The target is a histidine kinase/HSP90-like ATPase domain-containing protein.

Target sequence: MSSQFGLRAAAVPESLELIHELLEEVWVGEPGIEPMDRIRFETALIEVASNIIEHSQPASTDPVRFVLAVECEPERLYAEFTDNARPAGIDLGAAELPDDMSGSGRGLALAKVALDQFSYAKEDKGNRWTLLCRRKSAATATR

Starting antibody Fv, numbered sequentially along each chain: VH: QVQLVQSGAEVKKPGASVKVSCKAFGYTFTSYFIHWVRQAPGQGLEWVGWIDPEDGITNYAQKFQGRVTMTRDTSISTAYMELSRLRSDDTAVYYCAREDARMLAFDIWGQGTMVTVSS VL: DIQMTQSPSSVSASVGDRVTIACRASESRVSILNWYQQRPGKAPQLLIYARSKLQSGVPSRFSGSGSGTDFTLTINSLQPEDFATYYCQQITFHSSTFGGGTKLEIK

In silico complex, binder last:
Amino acid sequence: MSSQFGLRAAAVPESLELIHELLEEVWVGEPGIEPMDRIRFETALIEVASNIIEHSQPASTDPVRFVLAVECEPERLYAEFTDNARPAGIDLGAAELPDDMSGSGRGLALAKVALDQFSYAKEDKGNRWTLLCRRKSAATATR
Amino acid sequence: QVQLVQSGAEVKKPGASVKVSCKAFGYTFTSYFIHWVRQAPGQGLEWVGWIDPEDGITNYAQKFQGRVTMTRDTSISTAYMELSRLRSDDTAVYYCAREDARMLAFDIWGQGTMVTVSS
Amino acid sequence: DIQMTQSPSSVSASVGDRVTIACRASESRVSILNWYQQRPGKAPQLLIYARSKLQSGVPSRFSGSGSGTDFTLTINSLQPEDFATYYCQQITFHSSTFGGGTKLEIK
């Protein structure tokens, strides 16, 4: 019915390759996901991960790290990033990203366009990003 | 073959410290996090914290912050957990476990080290 | 912090029975849920990871499922070697949280 995939990684550029590898495992395990949905979901995950890698500020002496969880359902693709960084300082990935700001604003805007739902919450000791992509082609094709 | 082997049982008095070792065999020690989990007699599993053997960075459960120190020696593929200012309720079996970063699960566990704290 | 509640705390069953063990999270997350088996006097062993994936060497009579806050471990056709305590685990970045355990006793 549903399947999960997870990854713990440092917030460094090399970890983008680990996310690509995780997604390849997802595509192999869930071959019914339409190519367009794969592109949207992957684009969003990479842009959010890049934002964490490039812009997160450490909350302590420990370097920034994250956990990514991906859940596949017949109608939906979910992802959650959780990190140990300072609160983003701007809960602005959705509402306040002018297109002429730093690269982080553009990446989160692209993620928002690719996703059906995109939310951010600060936690006691870090950040949580929730991403949802609906698999409309599977549901629509059966109608 | 792939295994974690822990040091032997310890008996300590209240107020003392204990240091448990966990030696890795059959895999690249620095490529996997080591977690510590304890289990008081007849009780469930309680997470203590993790160490990344690559750089020595640690993360401790709040309950143990200030009393636990996790270290490693990469030259002998060994992780350590030291718990100070011991109390009788620290009596437990202490396990080390390897986390696979892709599974996000503890796929290999040590045999456990019984630590008894009694006056 | 997420709290994991397991039920029942213990269950008695016969060889051949189907047993279901429940694990409930205090809040809904897209998070990784694992199951461990601990036989008496032994270290825990990974049984299921990522909610439903069997660890290598685990018999197919074990299965995991669930979503939201409610997760289950199912043992079909219980065997004598399944006498053990079972723990669920949820991993977040900040911590690993175990359920309180379910002791399975063979009648």

All structures and outcomes here are computed predictions, untested by experiment.

## Step 1: Light-chain position 31

With light-chain S31G in place, the binder is predicted to bind the target better, and the edit is kept. This CDR-L1 residue hydrogen-bonds to target Gln4 through its backbone, with or without a side chain. Light-chain Arg51 gains a hydrogen bond to target Ser2, while light-chain Val30 and His94 each lose an interaction. Glycine may let the loop settle more comfortably, but the contacts give no clear reason.

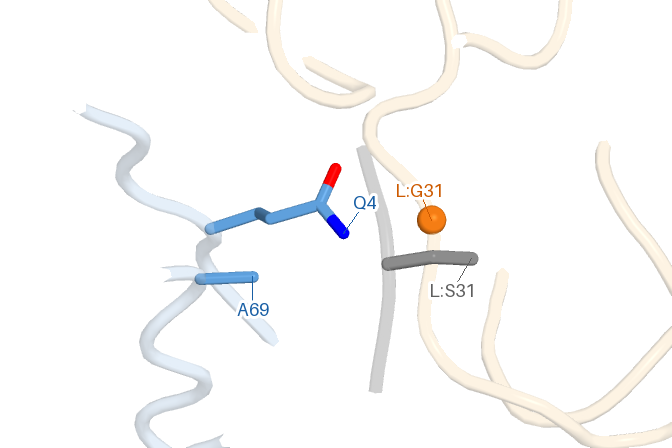
Light-chain S31G, with the old side chain in gray, the new residue in orange, and target Gln4 and Ala69 in blue. The close-ups each come from a single predicted structure, whose polar contacts are dashed; the text counts only contacts that most of the models share.

## Step 2: Heavy-chain 57 and light-chain 93

The mutant with heavy-chain I57D and light-chain F93L is expected to bind about as avidly as the best design so far. In CDR-H2, Ile57 lies against target Asp62 and Pro63. Aspartate adds a salt bridge to target Arg65 but puts a like charge beside Asp62. In CDR-L3, leucine covers the same target patch as phenylalanine, Arg65 to Val67 and Thr82 to Asn84. Neither edit is kept.

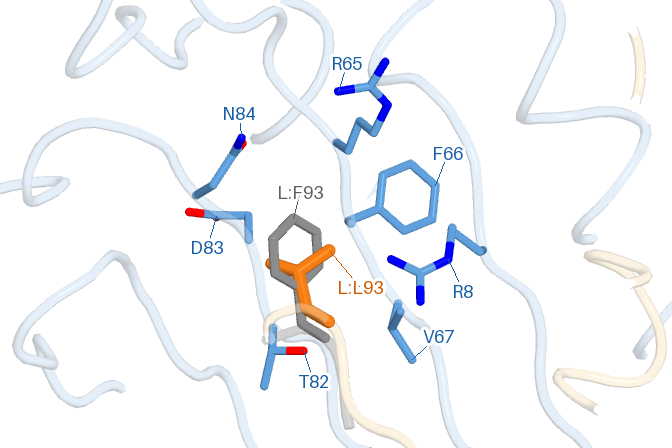
Light-chain F93L with target Arg8, Arg65 to Val67, and Thr82 to Asn84.

## Step 3: Heavy-chain position 59

Carrying heavy-chain N59P, the modelled complex appears about as stable as the best design so far. This CDR-H2 asparagine hydrogen-bonds to target Lys125, whereas proline only grazes target Asp62. That bond seems to contribute little, though Asn59 stays.

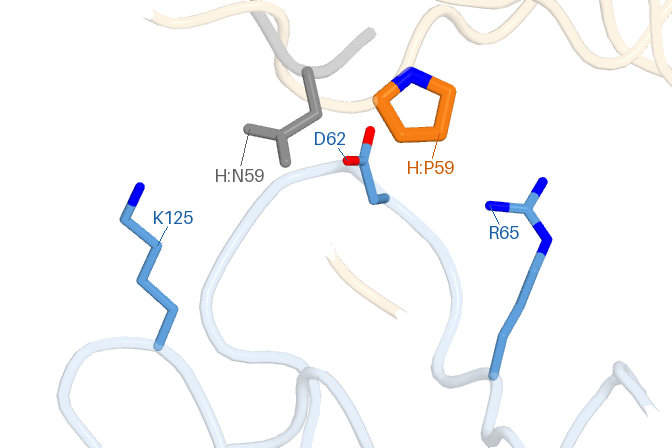
Heavy-chain N59P with target Asp62, Arg65 and Lys125.

## Step 4: Light-chain position 94

Given light-chain H94N, the binder is predicted to bind worse. His94 in CDR-L3 rests against target Lys125, and asparagine trades that packing for a hydrogen bond to the lysine's backbone. The ring's surface is probably worth more, and histidine stays.

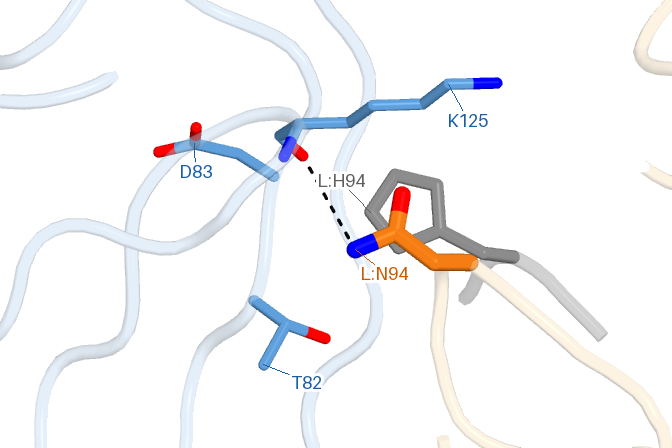
Light-chain H94N with target Thr82, Asp83 and Lys125.

## Step 5: Heavy-chain 101 and light-chain 51

The takeaway for heavy-chain A101Y with light-chain R51H is that predicted binding deteriorates, so both are dropped. In CDR-H3, Tyr101 keeps the backbone hydrogen bond to target Arg8 but loses alanine's packing against it. In CDR-L2, His51 still reaches target Ser2 and Gln4 but lacks arginine's salt bridge to Glu71. Either loss could be responsible.

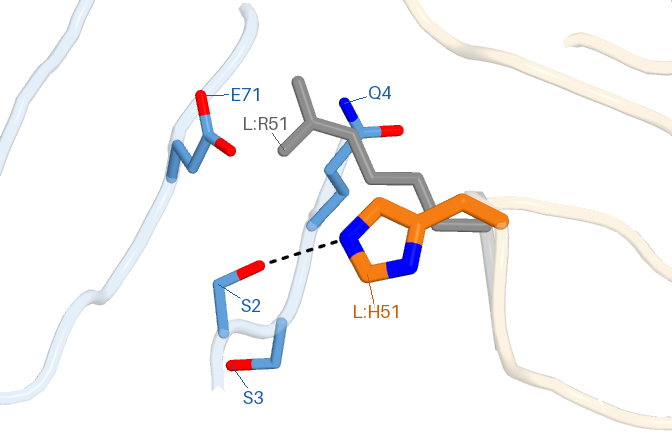
Light-chain R51H with target Ser2, Gln4 and Glu71.

## Step 6: Heavy-chain 99 and 102

According to the prediction, heavy-chain E99Q/R102S binds far worse than the best design so far, and it is discarded. Both edits neutralize CDR-H3 charges. Glu99's salt bridge to target Arg8 becomes a hydrogen bond. Arg102 pairs with target Glu25 and leans on Leu22 in a helix, while serine merely brushes target Gly6. The lost ion pairs are the likely cause, although their shares cannot be separated.

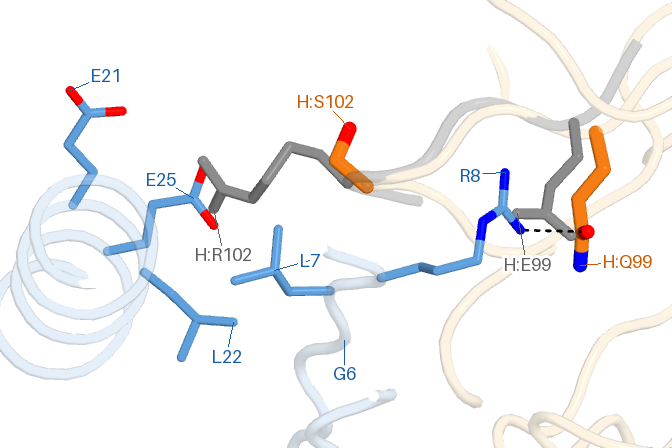
Heavy-chain E99Q/R102S with target Gly6, Arg8, Glu21, Leu22 and Glu25.

## Step 7: Light-chain position 29

With light-chain R29D in place, predicted binding is weaker, so arginine stays. Arg29 in CDR-L1 bridges to target Glu80 and Glu123, despite the target's nearby Arg128. Aspartate forfeits both bridges and faces Glu80 with a like charge, which suggests this patch disfavors an acid.

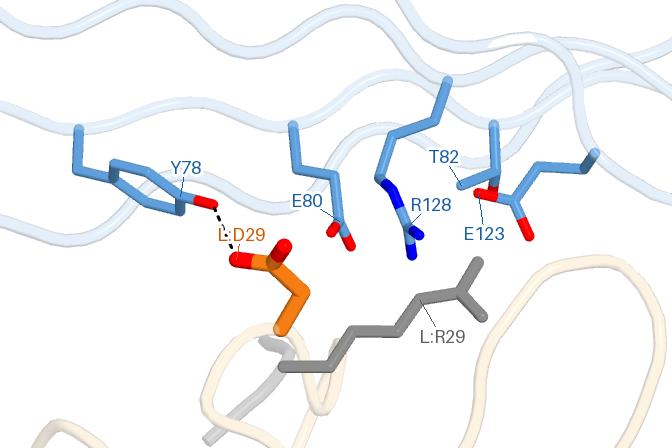
Light-chain R29D with target Glu80, Glu123 and Arg128.

## Step 8: Heavy-chain position 104

The heavy-chain L104V mutant is expected to bind less avidly than the best design so far, and it is set aside. Leu104 in CDR-H3 lies along the target strand at Gly6, Leu7 and Arg8. Valine is a carbon shorter and no longer reaches Arg8, so it probably fills the space less well.

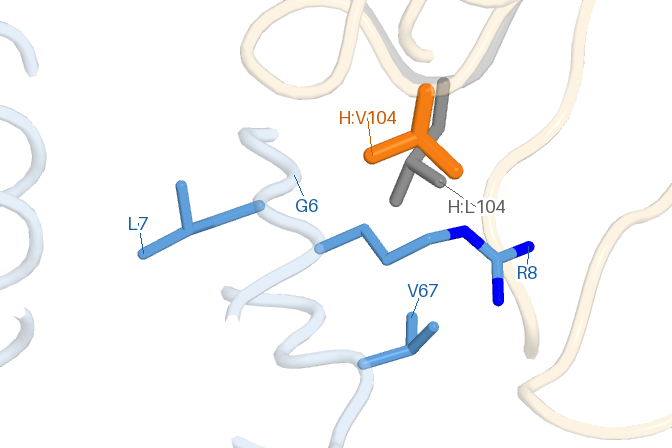
Heavy-chain L104V with target Gly6, Leu7, Arg8 and Val67.

## Step 9: Light-chain 51 and 93

Carrying light-chain R51D/F93W, the modelled complex appears far less stable than the best design so far. Asp51 still touches target Gln4 but loses the Ser2 hydrogen bond and the Glu71 salt bridge. The bulkier Trp93 leaves target Arg65 and Phe66, picking up Lys125 and a hydrogen bond to the Asp83 backbone. Both charge reversal and altered packing may hurt, and neither edit is kept.

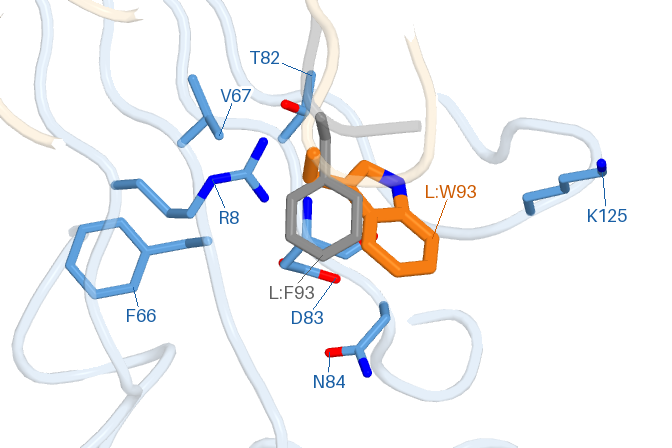
Light-chain F93W with target Phe66, Val67, Asp83 and Lys125.

## Step 10: Heavy-chain 101 and light-chain 29

Given heavy-chain A101P and light-chain R29K, the binder is predicted to bind better, and both edits go forward. Pro101 preserves alanine's packing and backbone bond with target Arg8, and its ring may stiffen CDR-H3. Lys29 keeps the bridge to target Glu123 but loses the one to Glu80, which light-chain Val30 now touches. These contacts do not explain the gain or assign it to either edit.

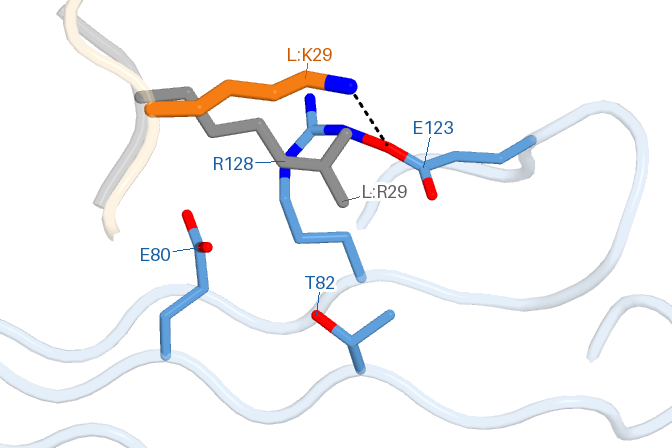
Light-chain R29K with target Glu80, Glu123 and Arg128.

## Step 11: Heavy-chain 57 and 101

For heavy-chain I57R/P101H, the upshot is that predicted binding holds roughly steady. Arg57 adds a salt bridge to target Asp62, which isoleucine only touched, and His101 keeps proline's contacts with target Arg8. The new bridge may be worth little, or losing proline's rigidity may offset it. Ile57 and Pro101 remain.

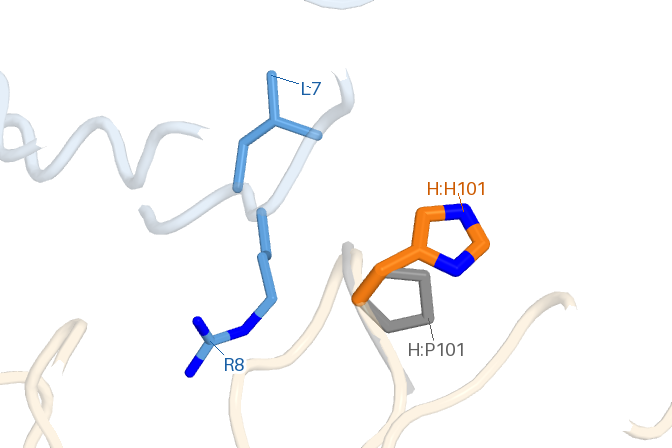
Heavy-chain P101H with target Leu7 and Arg8.

## Step 12: Heavy-chain 33 and 57

The prediction has heavy-chain F33D/I57E binding better than the best design so far, and both edits are kept. Phe33 in CDR-H1 sits against target Arg8 and Arg65, and aspartate forms salt bridges with both. Glu57, like isoleucine, touches target Asp62, now a like charge, but it also bridges to Arg65 and hydrogen-bonds to Asn84. Pairing acids with the target's arginines seems to outweigh both that repulsion and the loss of light-chain Lys29's bridge to target Glu123. The credit belongs to the pair.

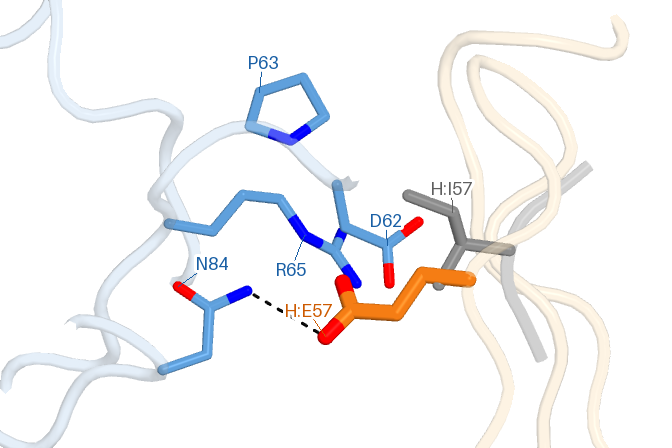
Heavy-chain I57E with target Asp62, Pro63, Arg65 and Asn84.

## Step 13: Heavy-chain 104 and light-chain 93

With heavy-chain L104I and light-chain F93S in place, the binder is expected to bind far worse, so both are dropped. Ile104 loses contact with target Arg8, as valine did. Ser93 still touches target Val67 and hydrogen-bonds to Thr82, but uncovers most of the patch beneath phenylalanine. Lost packing at both sites probably contributes.

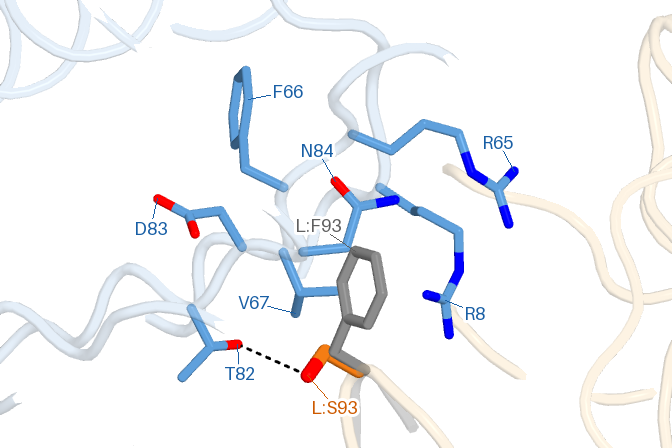
Light-chain F93S with target Arg65 to Val67 and Thr82 to Asn84.

## Step 14: Heavy-chain 59 and light-chain 93

The mutant with heavy-chain N59Q and light-chain F93W is predicted to bind less avidly than the best design so far, and it is not kept. Gln59 loses the hydrogen bond to target Lys125. Trp93 loses target Thr82, and heavy-chain Leu104 comes away from target Val67. Since proline was tolerated at 59, tryptophan's bulk is the likelier cause, though it is never tested alone.

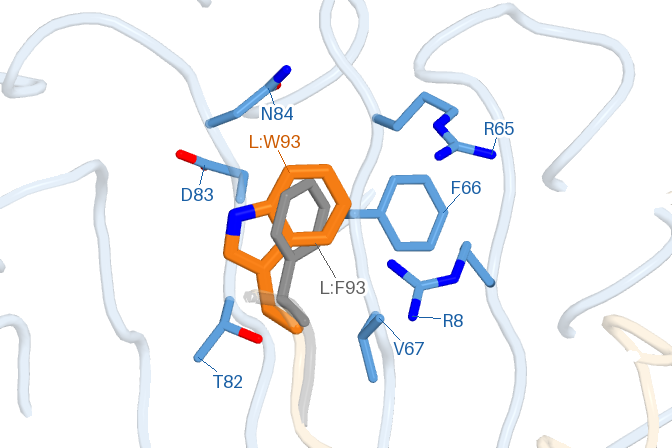
Light-chain F93W with target Arg65, Phe66, Val67 and Thr82.

## Step 15: Light-chain 32 and 51

Carrying light-chain I32Y/R51K, the computed complex appears much less stable than the best design so far, and both edits are discarded. Ile32 in CDR-L1 fits against target Gln4 and Gly6, and tyrosine adds Phe5 and a hydrogen bond to the Gly6 backbone. Lys51 keeps its bonds to target Ser2 and Glu71 but loses the packing against Glu71. Farther off, heavy-chain Glu57 loses its bridge to target Arg65. The local contacts hardly explain so large a drop, though tyrosine may crowd the strand.

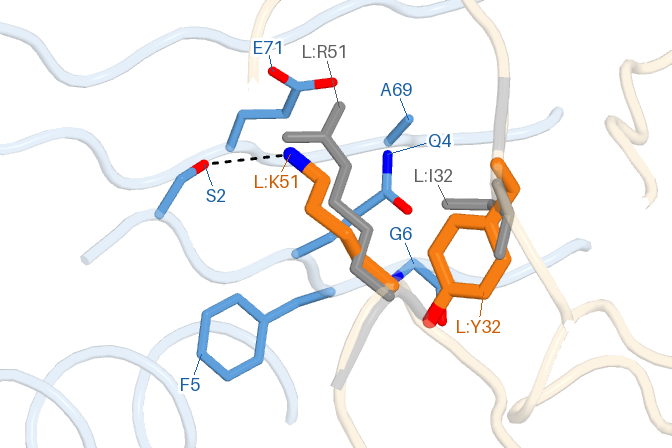
Light-chain I32Y/R51K with target Ser2, Gln4, Phe5, Gly6 and Glu71.

## Step 16: Light-chain position 32

Given light-chain I32S, the binder is expected to bind far worse, so isoleucine stays. The variant cannot be placed reliably on the target, leaving its contacts unknown. Presumably a small polar side chain cannot replace isoleucine's packing against target Gln4 and Gly6.

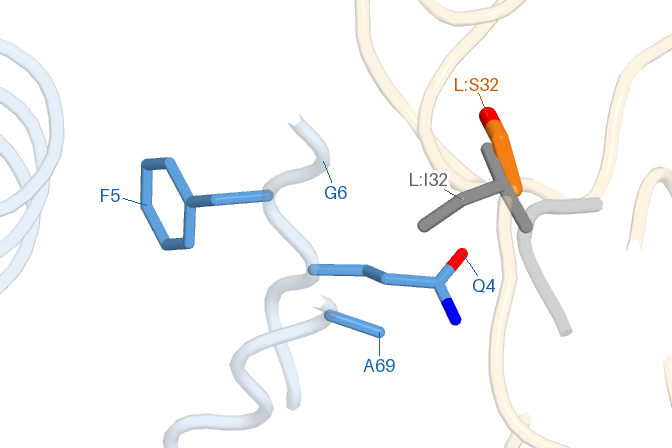
Light-chain I32S, laid onto the earlier design's pose, with target Gln4, Phe5, Gly6 and Ala69.

## The best design and what the target wants

The best design overall comes from step 12 and carries heavy-chain F33D/I57E/A101P and light-chain R29K/S31G. It is predicted to bind far better than the start, with a confidently modelled interface.

Its sequence: VH: QVQLVQSGAEVKKPGASVKVSCKAFGYTFTSYDIHWVRQAPGQGLEWVGWIDPEDGETNYAQKFQGRVTMTRDTSISTAYMELSRLRSDDTAVYYCAREDPRMLAFDIWGQGTMVTVSS VL: DIQMTQSPSSVSASVGDRVTIACRASESKVGILNWYQQRPGKAPQLLIYARSKLQSGVPSRFSGSGSGTDFTLTINSLQPEDFATYYCQQITFHSSTFGGGTKLEIK

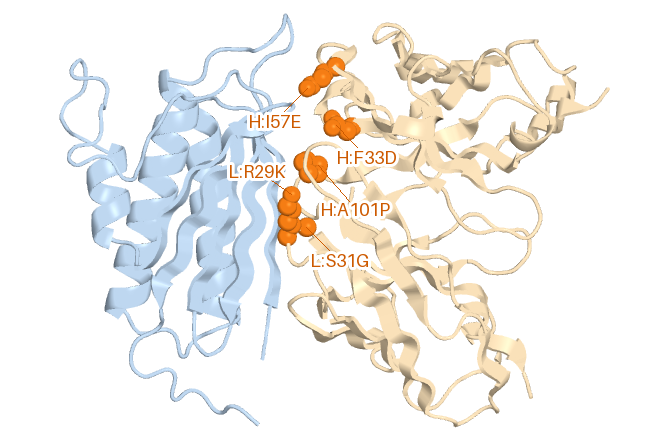
The whole final complex, with the target in pale blue, the binder in pale orange, and side chains that differ from the start as orange spheres.

The predictions favor acids around target Arg8 and Arg65, supplied by heavy-chain Asp33, Asp52, Glu57 and Glu99. They favor arginine at light-chain 51, facing target Glu71, and at heavy-chain 102, facing the target helix at Glu25 or, in the final model, Glu21. Light-chain 29 fares better basic than acidic, even though its salt bridges do not persist.

The favored packing comes from closely fitted hydrophobic side chains: heavy-chain Leu104 and light-chain Ile32 along the target strand from Gln4 to Arg8, and light-chain Phe93, where leucine also seems tolerated. Light-chain His94 suits target Lys125. Glycine at light-chain 31 and proline at heavy-chain 101 preserve the backbone bonds to that strand, while heavy-chain 57 and 59 look more permissive.

The predictions argue against neutralizing or reversing the paired charges and against markedly shrinking or enlarging the packing residues, though much of that evidence comes from edits made in pairs.